Client: The target is a bacterial FABP family protein, with this sequence: MATALPTVLASLIGTFAGAGAGEFPTVDPFRYREEVSFVSNGSPVLAYRQRTWDPDSGRPMHAEDGFLRLAGDTRVELLLAHSFGLTEVQEGDLEVEGAPGGVLRLRLASTAIGVAGSAKPVDAVRRELTLDGDALLSELWMSYDGVQSQHLVSELHRVG

The starting design is this minibinder: MSQMTLAEVQELMKRLIKEVKEEHPELSKNEVKKQAVREAKKFLDENGNDDGQYFLYQLLPGL

Backbone model:
Amino acid sequence: MATALPTVLASLIGTFAGAGAGEFPTVDPFRYREEVSFVSNGSPVLAYRQRTWDPDSGRPMHAEDGFLRLAGDTRVELLLAHSFGLTEVQEGDLEVEGAPGGVLRLRLASTAIGVAGSAKPVDAVRRELTLDGDALLSELWMSYDGVQSQHLVSELHRVG
Amino acid sequence: MSQMTLAEVQELMKRLIKEVKEEHPELSKNEVKKQAVREAKKFLDENGNDDGQYFLYQLLPGL
């Protein structure tokens, strides 16, 4: 049994940084600075970390930690904990477009959600990650009260 | 000034939403919440409540 990381995931290894913006119906449009990293320790699973900060004050905002793994040739799983009181299992598809070294896309949706007692239940979380060379586009949609109402878009570039 | 806990920020938001709704009955549910967030940010900033601001950020997704 191989313990090496699947080759299709290897391009994600590293740290990406940049800026993002959010559209929630309950707040004014906002921006944030973001860092995302994927780390391998020689196992077939990547550790995932995401952090955001207010771009003006530097105050920490949202954070996610988890693990990304390949569950089949084109199936992926992302196991997450969110700093705002949620845990989730995200499942979906991995796709590579074009020639070798082409665009990598992950399309994931929550299939199980855990909610801390102090947090509001979320109905659904969907995310897409697009890696094109050193550019990582990250999008997240959240649904509350039966409505997909929140959208975050982050444009990141590899910094390490 | 004492930094606010998550529970205290939650109570602040409940209070502000109620007050805004009472003062502006014409506003939609989402507009009421948007105004309450503006007031919370201002209050927490004026009082140097960095922990409070952090917890407010944590509450936005579920607001």

Consultant: All the structures and changes in binding we discuss are computed predictions, not measurements.

Client: What do Q53R and L60A do together?

Consultant: Predicted binding is reduced. Both sit in the binder's third helix. Q53 rests against the target's R59, so arginine brings like charges together. A60 forms a backbone hydrogen bond to the target's T26 but gives up leucine's packing on F24 and V27. Either mutation could be responsible, and the starting design remains the template.

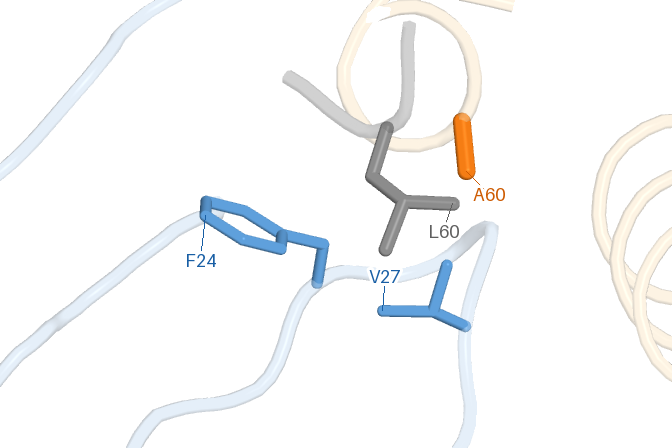
L60A beside the target's F24 and V27, with the old side chain gray, the new one orange and target residues blue. Throughout, dashed lines are the polar contacts of just the one model drawn; the text counts only contacts that most of the models share.

Client: How about D50I with L63P?

Consultant: The modelled interface deteriorates sharply, leaving no reliable placement for the binder. In the template, D50 in the third helix forms a salt bridge with the target's R59, and the terminal L63 touches its T26. Isoleucine cannot pair with a charge and proline restricts the backbone, but their effects cannot be separated.

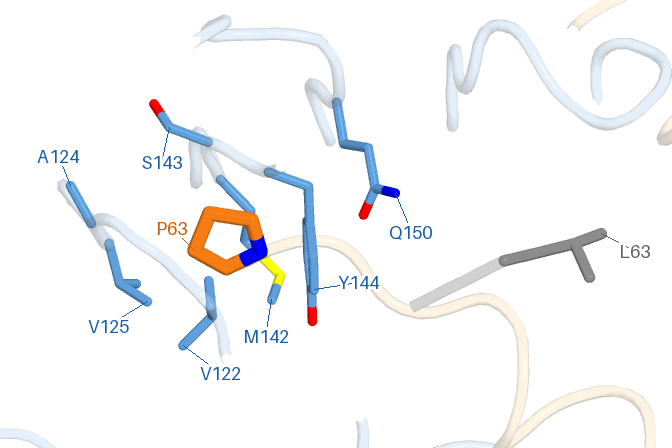
L63P laid onto the template's pose, near target residues including V122, M142 and Y144.

Client: And L60Y alone?

Consultant: This variant is expected to be a much weaker binder. Leucine lies against the target's F24 and V27, whereas the tyrosine variant has no dependable pose. The larger ring may not fit with its present neighbors.

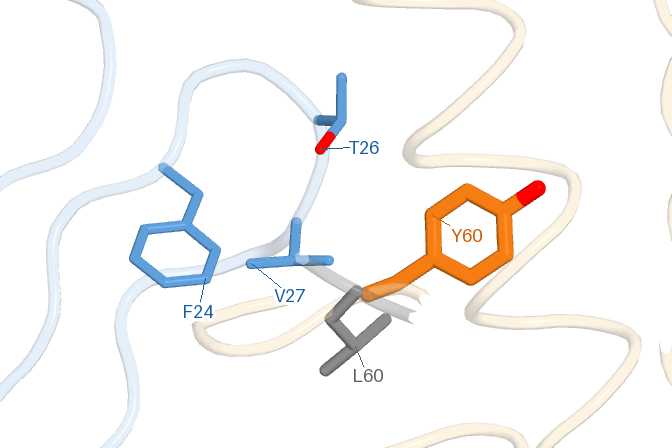
L60Y laid onto the template's pose, with the target's F24, T26 and V27.

Client: What happens with Y54W and L60F?

Consultant: Computed binding goes down steeply. The binder's Y54 normally rests on the target's P60, and L60 on its F24 and V27. Enlarging both might crowd the third helix, though the pose is too uncertain to show that.

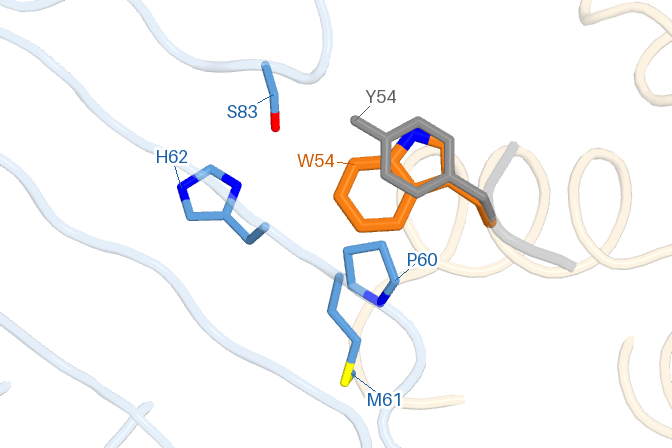
Y54W laid onto the template's pose, with the target's P60, M61, H62 and S83.

Client: What about Q58F?

Consultant: Predicted affinity is lower. Q58, in the third helix, hydrogen-bonds to the target's S83 and to the backbone of its M61 and F84. Phenylalanine keeps the packing on S83 and F84 but cannot make those bonds, which probably explains the loss.

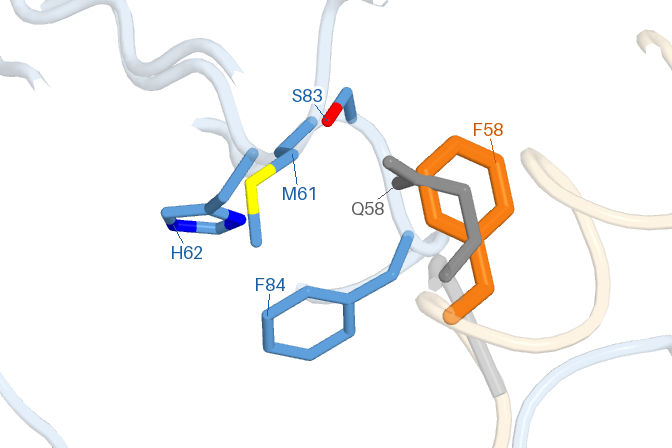
Q58F among the target's M61, H62, S83 and F84.

Client: Suppose we combine Q53R with L63G?

Consultant: Predicted binding is greatly reduced, and no convincing pose emerges. Arginine again risks repulsion from the target's R59, while glycine removes the side chain that touches its T26. Neither can be blamed alone.

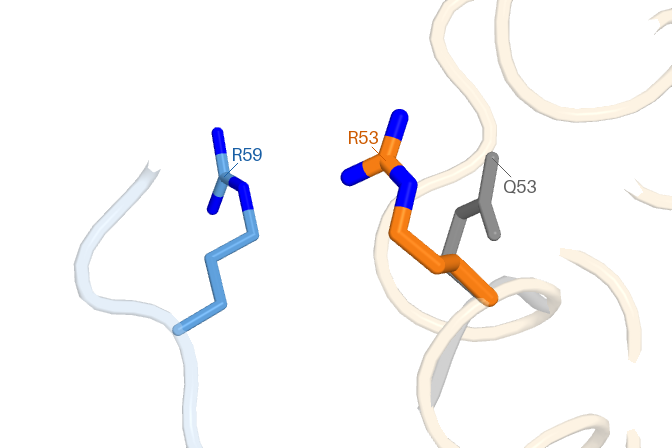
Q53R next to the target's R59.

Client: How does Q58V fare?

Consultant: It is expected to be a weaker binder. Valine still touches the target's F84, but glutamine's hydrogen bonds and its packing on S83 disappear, as does the binder's L63 contact with T26. This again suggests that the position needs a polar tip.

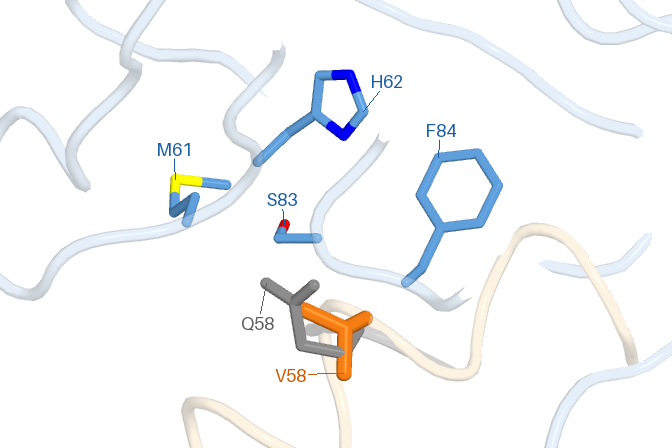
Q58V with the target's M61, H62, S83 and F84.

Client: What of L6V and R38E?

Consultant: Computed binding falls a long way, with no trustworthy pose. L6, in the first helix, only grazes the target's S118, while R38, in the second, forms a salt bridge with its D28. Turning that attraction into repulsion is the likelier cause, though the pair leaves this unproven.

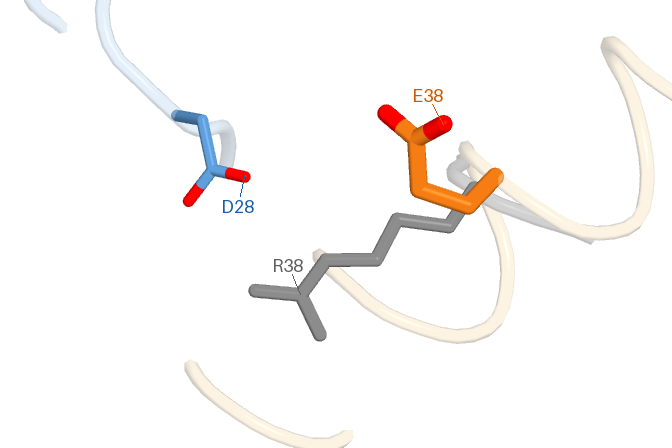
R38E opposite the target's D28.

Client: And Q58L together with G62W?

Consultant: The modelled interface deteriorates. At the end of the third helix, glycine hardly reaches the target, whereas tryptophan packs against its F84, A119, K120 and V122 and adds hydrogen bonds. But leucine forfeits Q58's hydrogen bonds, and the binder's Y57 loses its bond to the target's D54. Those losses may outweigh the added packing.

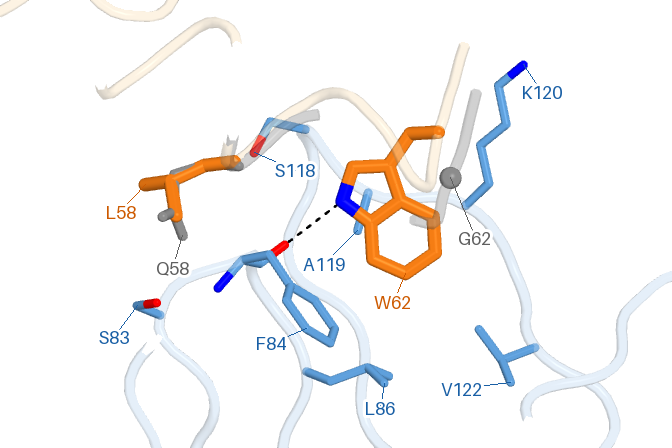
G62W and Q58L near target residues including S83, F84, A119, K120 and V122.

Client: What comes of R38Q with Q58R?

Consultant: Predicted affinity is far lower, and the binder cannot be placed with confidence. Glutamine at 38 lacks the charge that pairs with the target's D28. Arginine at 58 is polar but may be too long for the bonds glutamine makes around the target's S83. Either could matter.

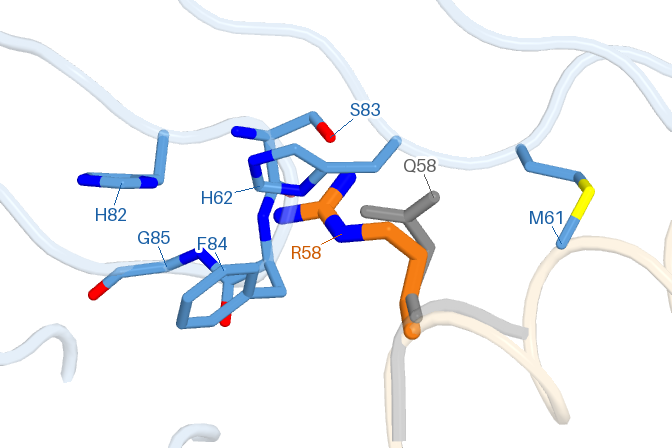
Q58R laid onto the template's pose, near target residues including M61, H62, S83 and F84.

Client: What does G62M do by itself?

Consultant: Predicted binding is essentially unchanged. Unlike glycine, methionine packs on the target's F84, L86, A119 and K120, and its backbone hydrogen-bonds to Y144. The contacts do not explain why this brings no gain. The starting design is still the template.

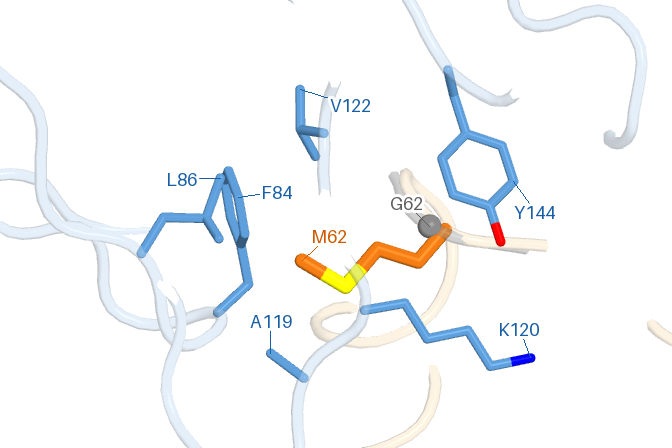
G62M with the target's F84, L86, A119, K120, V122 and Y144.

Client: And P61W combined with G62M?

Consultant: The modelled interface improves, and this variant becomes the template. Proline, late in the third helix, touches the target's F84 and M142. Tryptophan keeps those contacts and the backbone bond to Q150, and also reaches F24, H62, L140 and L152, a largely hydrophobic pocket. M62 packs much as it does alone. Since G62M by itself is neutral, tryptophan probably drives the gain, although it may need the methionine. Meanwhile, the binder's Q58 rearranges its hydrogen bonds and L60 loses touch with the target's F24.

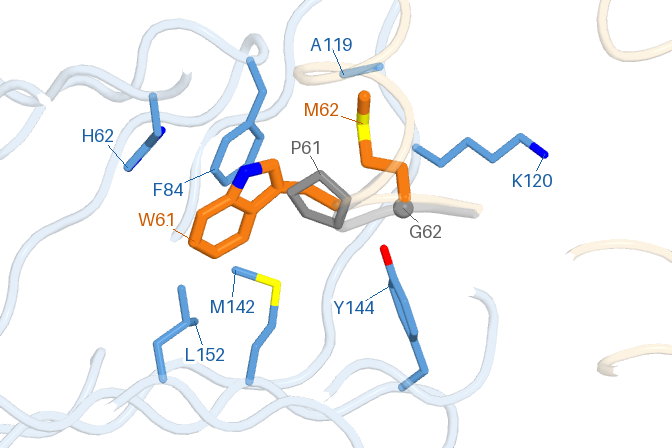
P61W and G62M with the target's H62, F84, A119, K120, M142, Y144 and L152.

Client: What does Q53I do on that template?

Consultant: Predicted affinity is higher, so the mutation is carried forward. Like glutamine, isoleucine lies against the target's R59, and it may suit the nonpolar stem of that arginine better. The contacts alone do not account for the gain, especially as the binder's K41 now brings a like charge near R59.

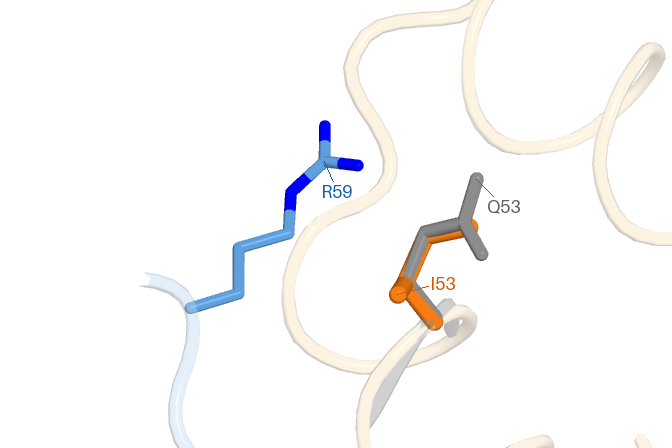
Q53I beside the target's R59.

Client: What about L60Y in this setting?

Consultant: Computed binding goes up, and Y60 joins the template. Leucine here touches only the target's V27, while tyrosine spans its F24, V27 and F30, placing a ring among aromatic neighbors. The binder's K41 also moves away from R59. The same mutation greatly reduces predicted binding in the starting design, so the intervening mutations, perhaps the adjacent W61, seem to change what fits.

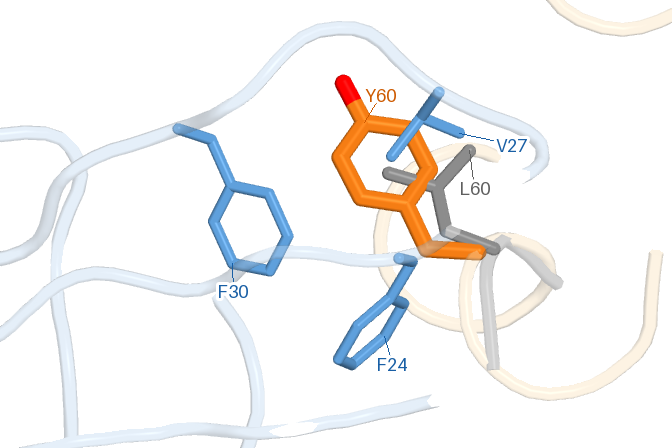
L60Y with the target's F24, V27 and F30.

Client: How does W61K turn out?

Consultant: It is expected to be a far weaker binder, with no credible pose. Tryptophan sits among the target's F24, F84, L140, M142 and L152. Lysine would remove the broad ring and put a charge in those oily surroundings, which is probably costly.

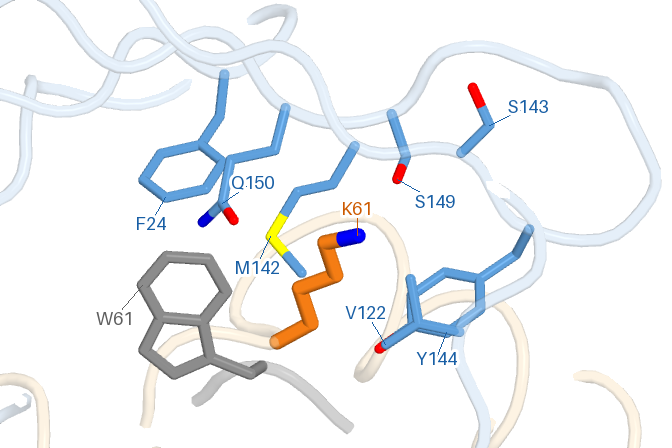
W61K near target residues including F24, V122, M142 and Y144.

Client: And W61F?

Consultant: Predicted binding is reduced. Phenylalanine lies against the target's V27 and F30, leaving the pocket that tryptophan fills, and the binder's K34 loses its backbone bond to the target's T26. Being aromatic appears insufficient here, so tryptophan's size and shape probably matter.

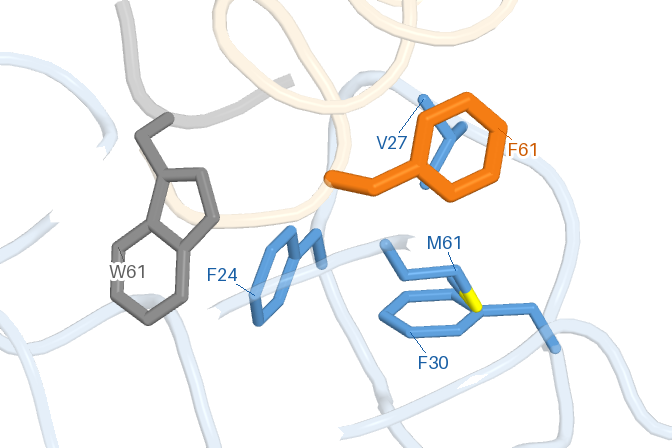
W61F with the template laid onto the new pose, showing the target's F24, V27, F30 and M61.

Client: What happens with Y54H and Y57H?

Consultant: Computed binding goes down. In the third helix, H54 trades tyrosine's packing on the target's P60 for a hydrogen bond to that residue's backbone. H57 still touches the target's M61 but loses the bond to its D54. The binder's Q58 also loses bonds to M61 and S83. The smaller rings may support this stretch less well, though their separate roles are unknown.

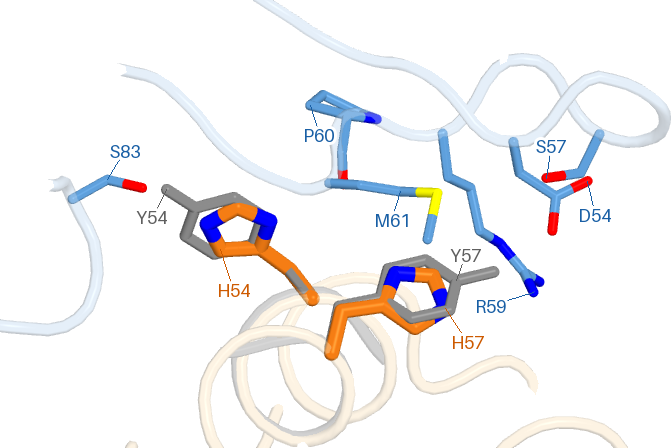
Y57H and Y54H near target residues including D54, R59, P60 and M61.

Client: What about M62F?

Consultant: The modelled interface deteriorates badly. Phenylalanine keeps methionine's packing on the target's F84, K120 and V122 and reaches M142 and Y144, but loses the A119 contact and the backbone bond to Y144. The binder shifts, breaking K34's bond to the target's T26 and Q58's to its M61. A rigid ring may be harder to accommodate here than a flexible chain.

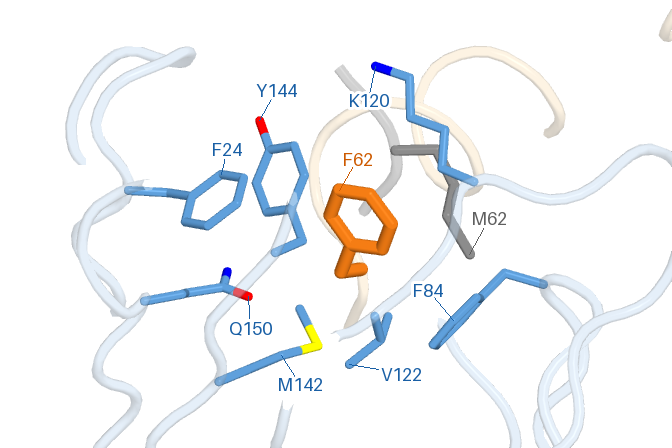
M62F with the template laid onto the new pose, near target residues including F84, K120, V122, M142 and Y144.

Client: And N30F?

Consultant: Predicted affinity is much lower. The binder's N30, in the second helix, touches the target's P25, and phenylalanine reaches T26 as well. However, the binder's K34 loses its backbone bond to T26, V37 leaves V27, and Q58 loses its bond to the target's M61. The extra bulk may pry the helix from this loop.

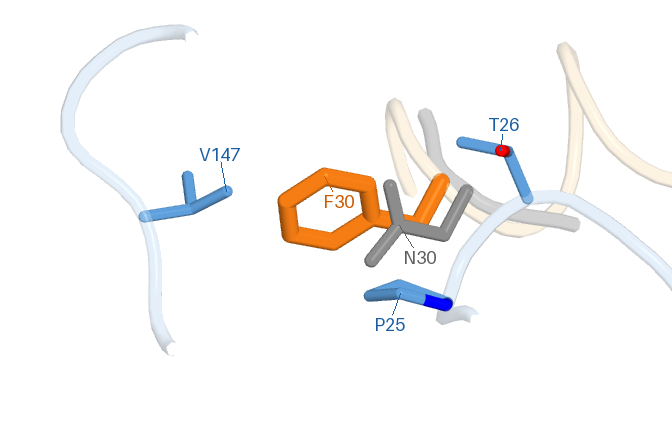
N30F with the target's P25, T26 and V147.

Client: Which design comes out best overall?

Consultant: The one carrying Q53I, L60Y, P61W and G62M. It has a confidently modelled interface and is expected to be a much stronger binder than the starting design. Its sequence is: MSQMTLAEVQELMKRLIKEVKEEHPELSKNEVKKQAVREAKKFLDENGNDDGIYFLYQLYWML

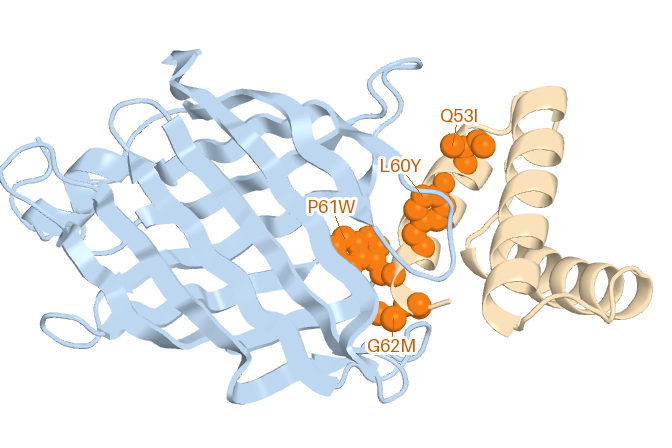
The final complex, with the target pale blue, the binder pale orange and side chains that differ from the start as orange spheres.

Client: So what does this target want from a binder?

Consultant: The predictions favor a hydrophobic anchor at the end of the third helix. That means tryptophan at 61, in the pocket around the target's F84, L140, M142 and L152, and, with the other retained mutations in place, tyrosine at 60 against its F24, V27 and F30. Flexible methionine is accommodated at 62.

They also favor keeping the polar contacts around that anchor: glutamine at 58 for the target's M61, S83 and F84, tyrosines at 54 and 57 near its P60 and D54, and isoleucine at 53 against its R59. Arginine at 38 complements the target's D28, and aspartates at 45 and 50 complement R59, though none of these charges is changed in isolation.

The predictions argue against lysine or phenylalanine at 61, phenylalanine at 30 or 62, nonpolar residues at 58, and probably like charges facing the target's D28 or R59. Added packing seems to help only when the surrounding hydrogen bonds largely survive it.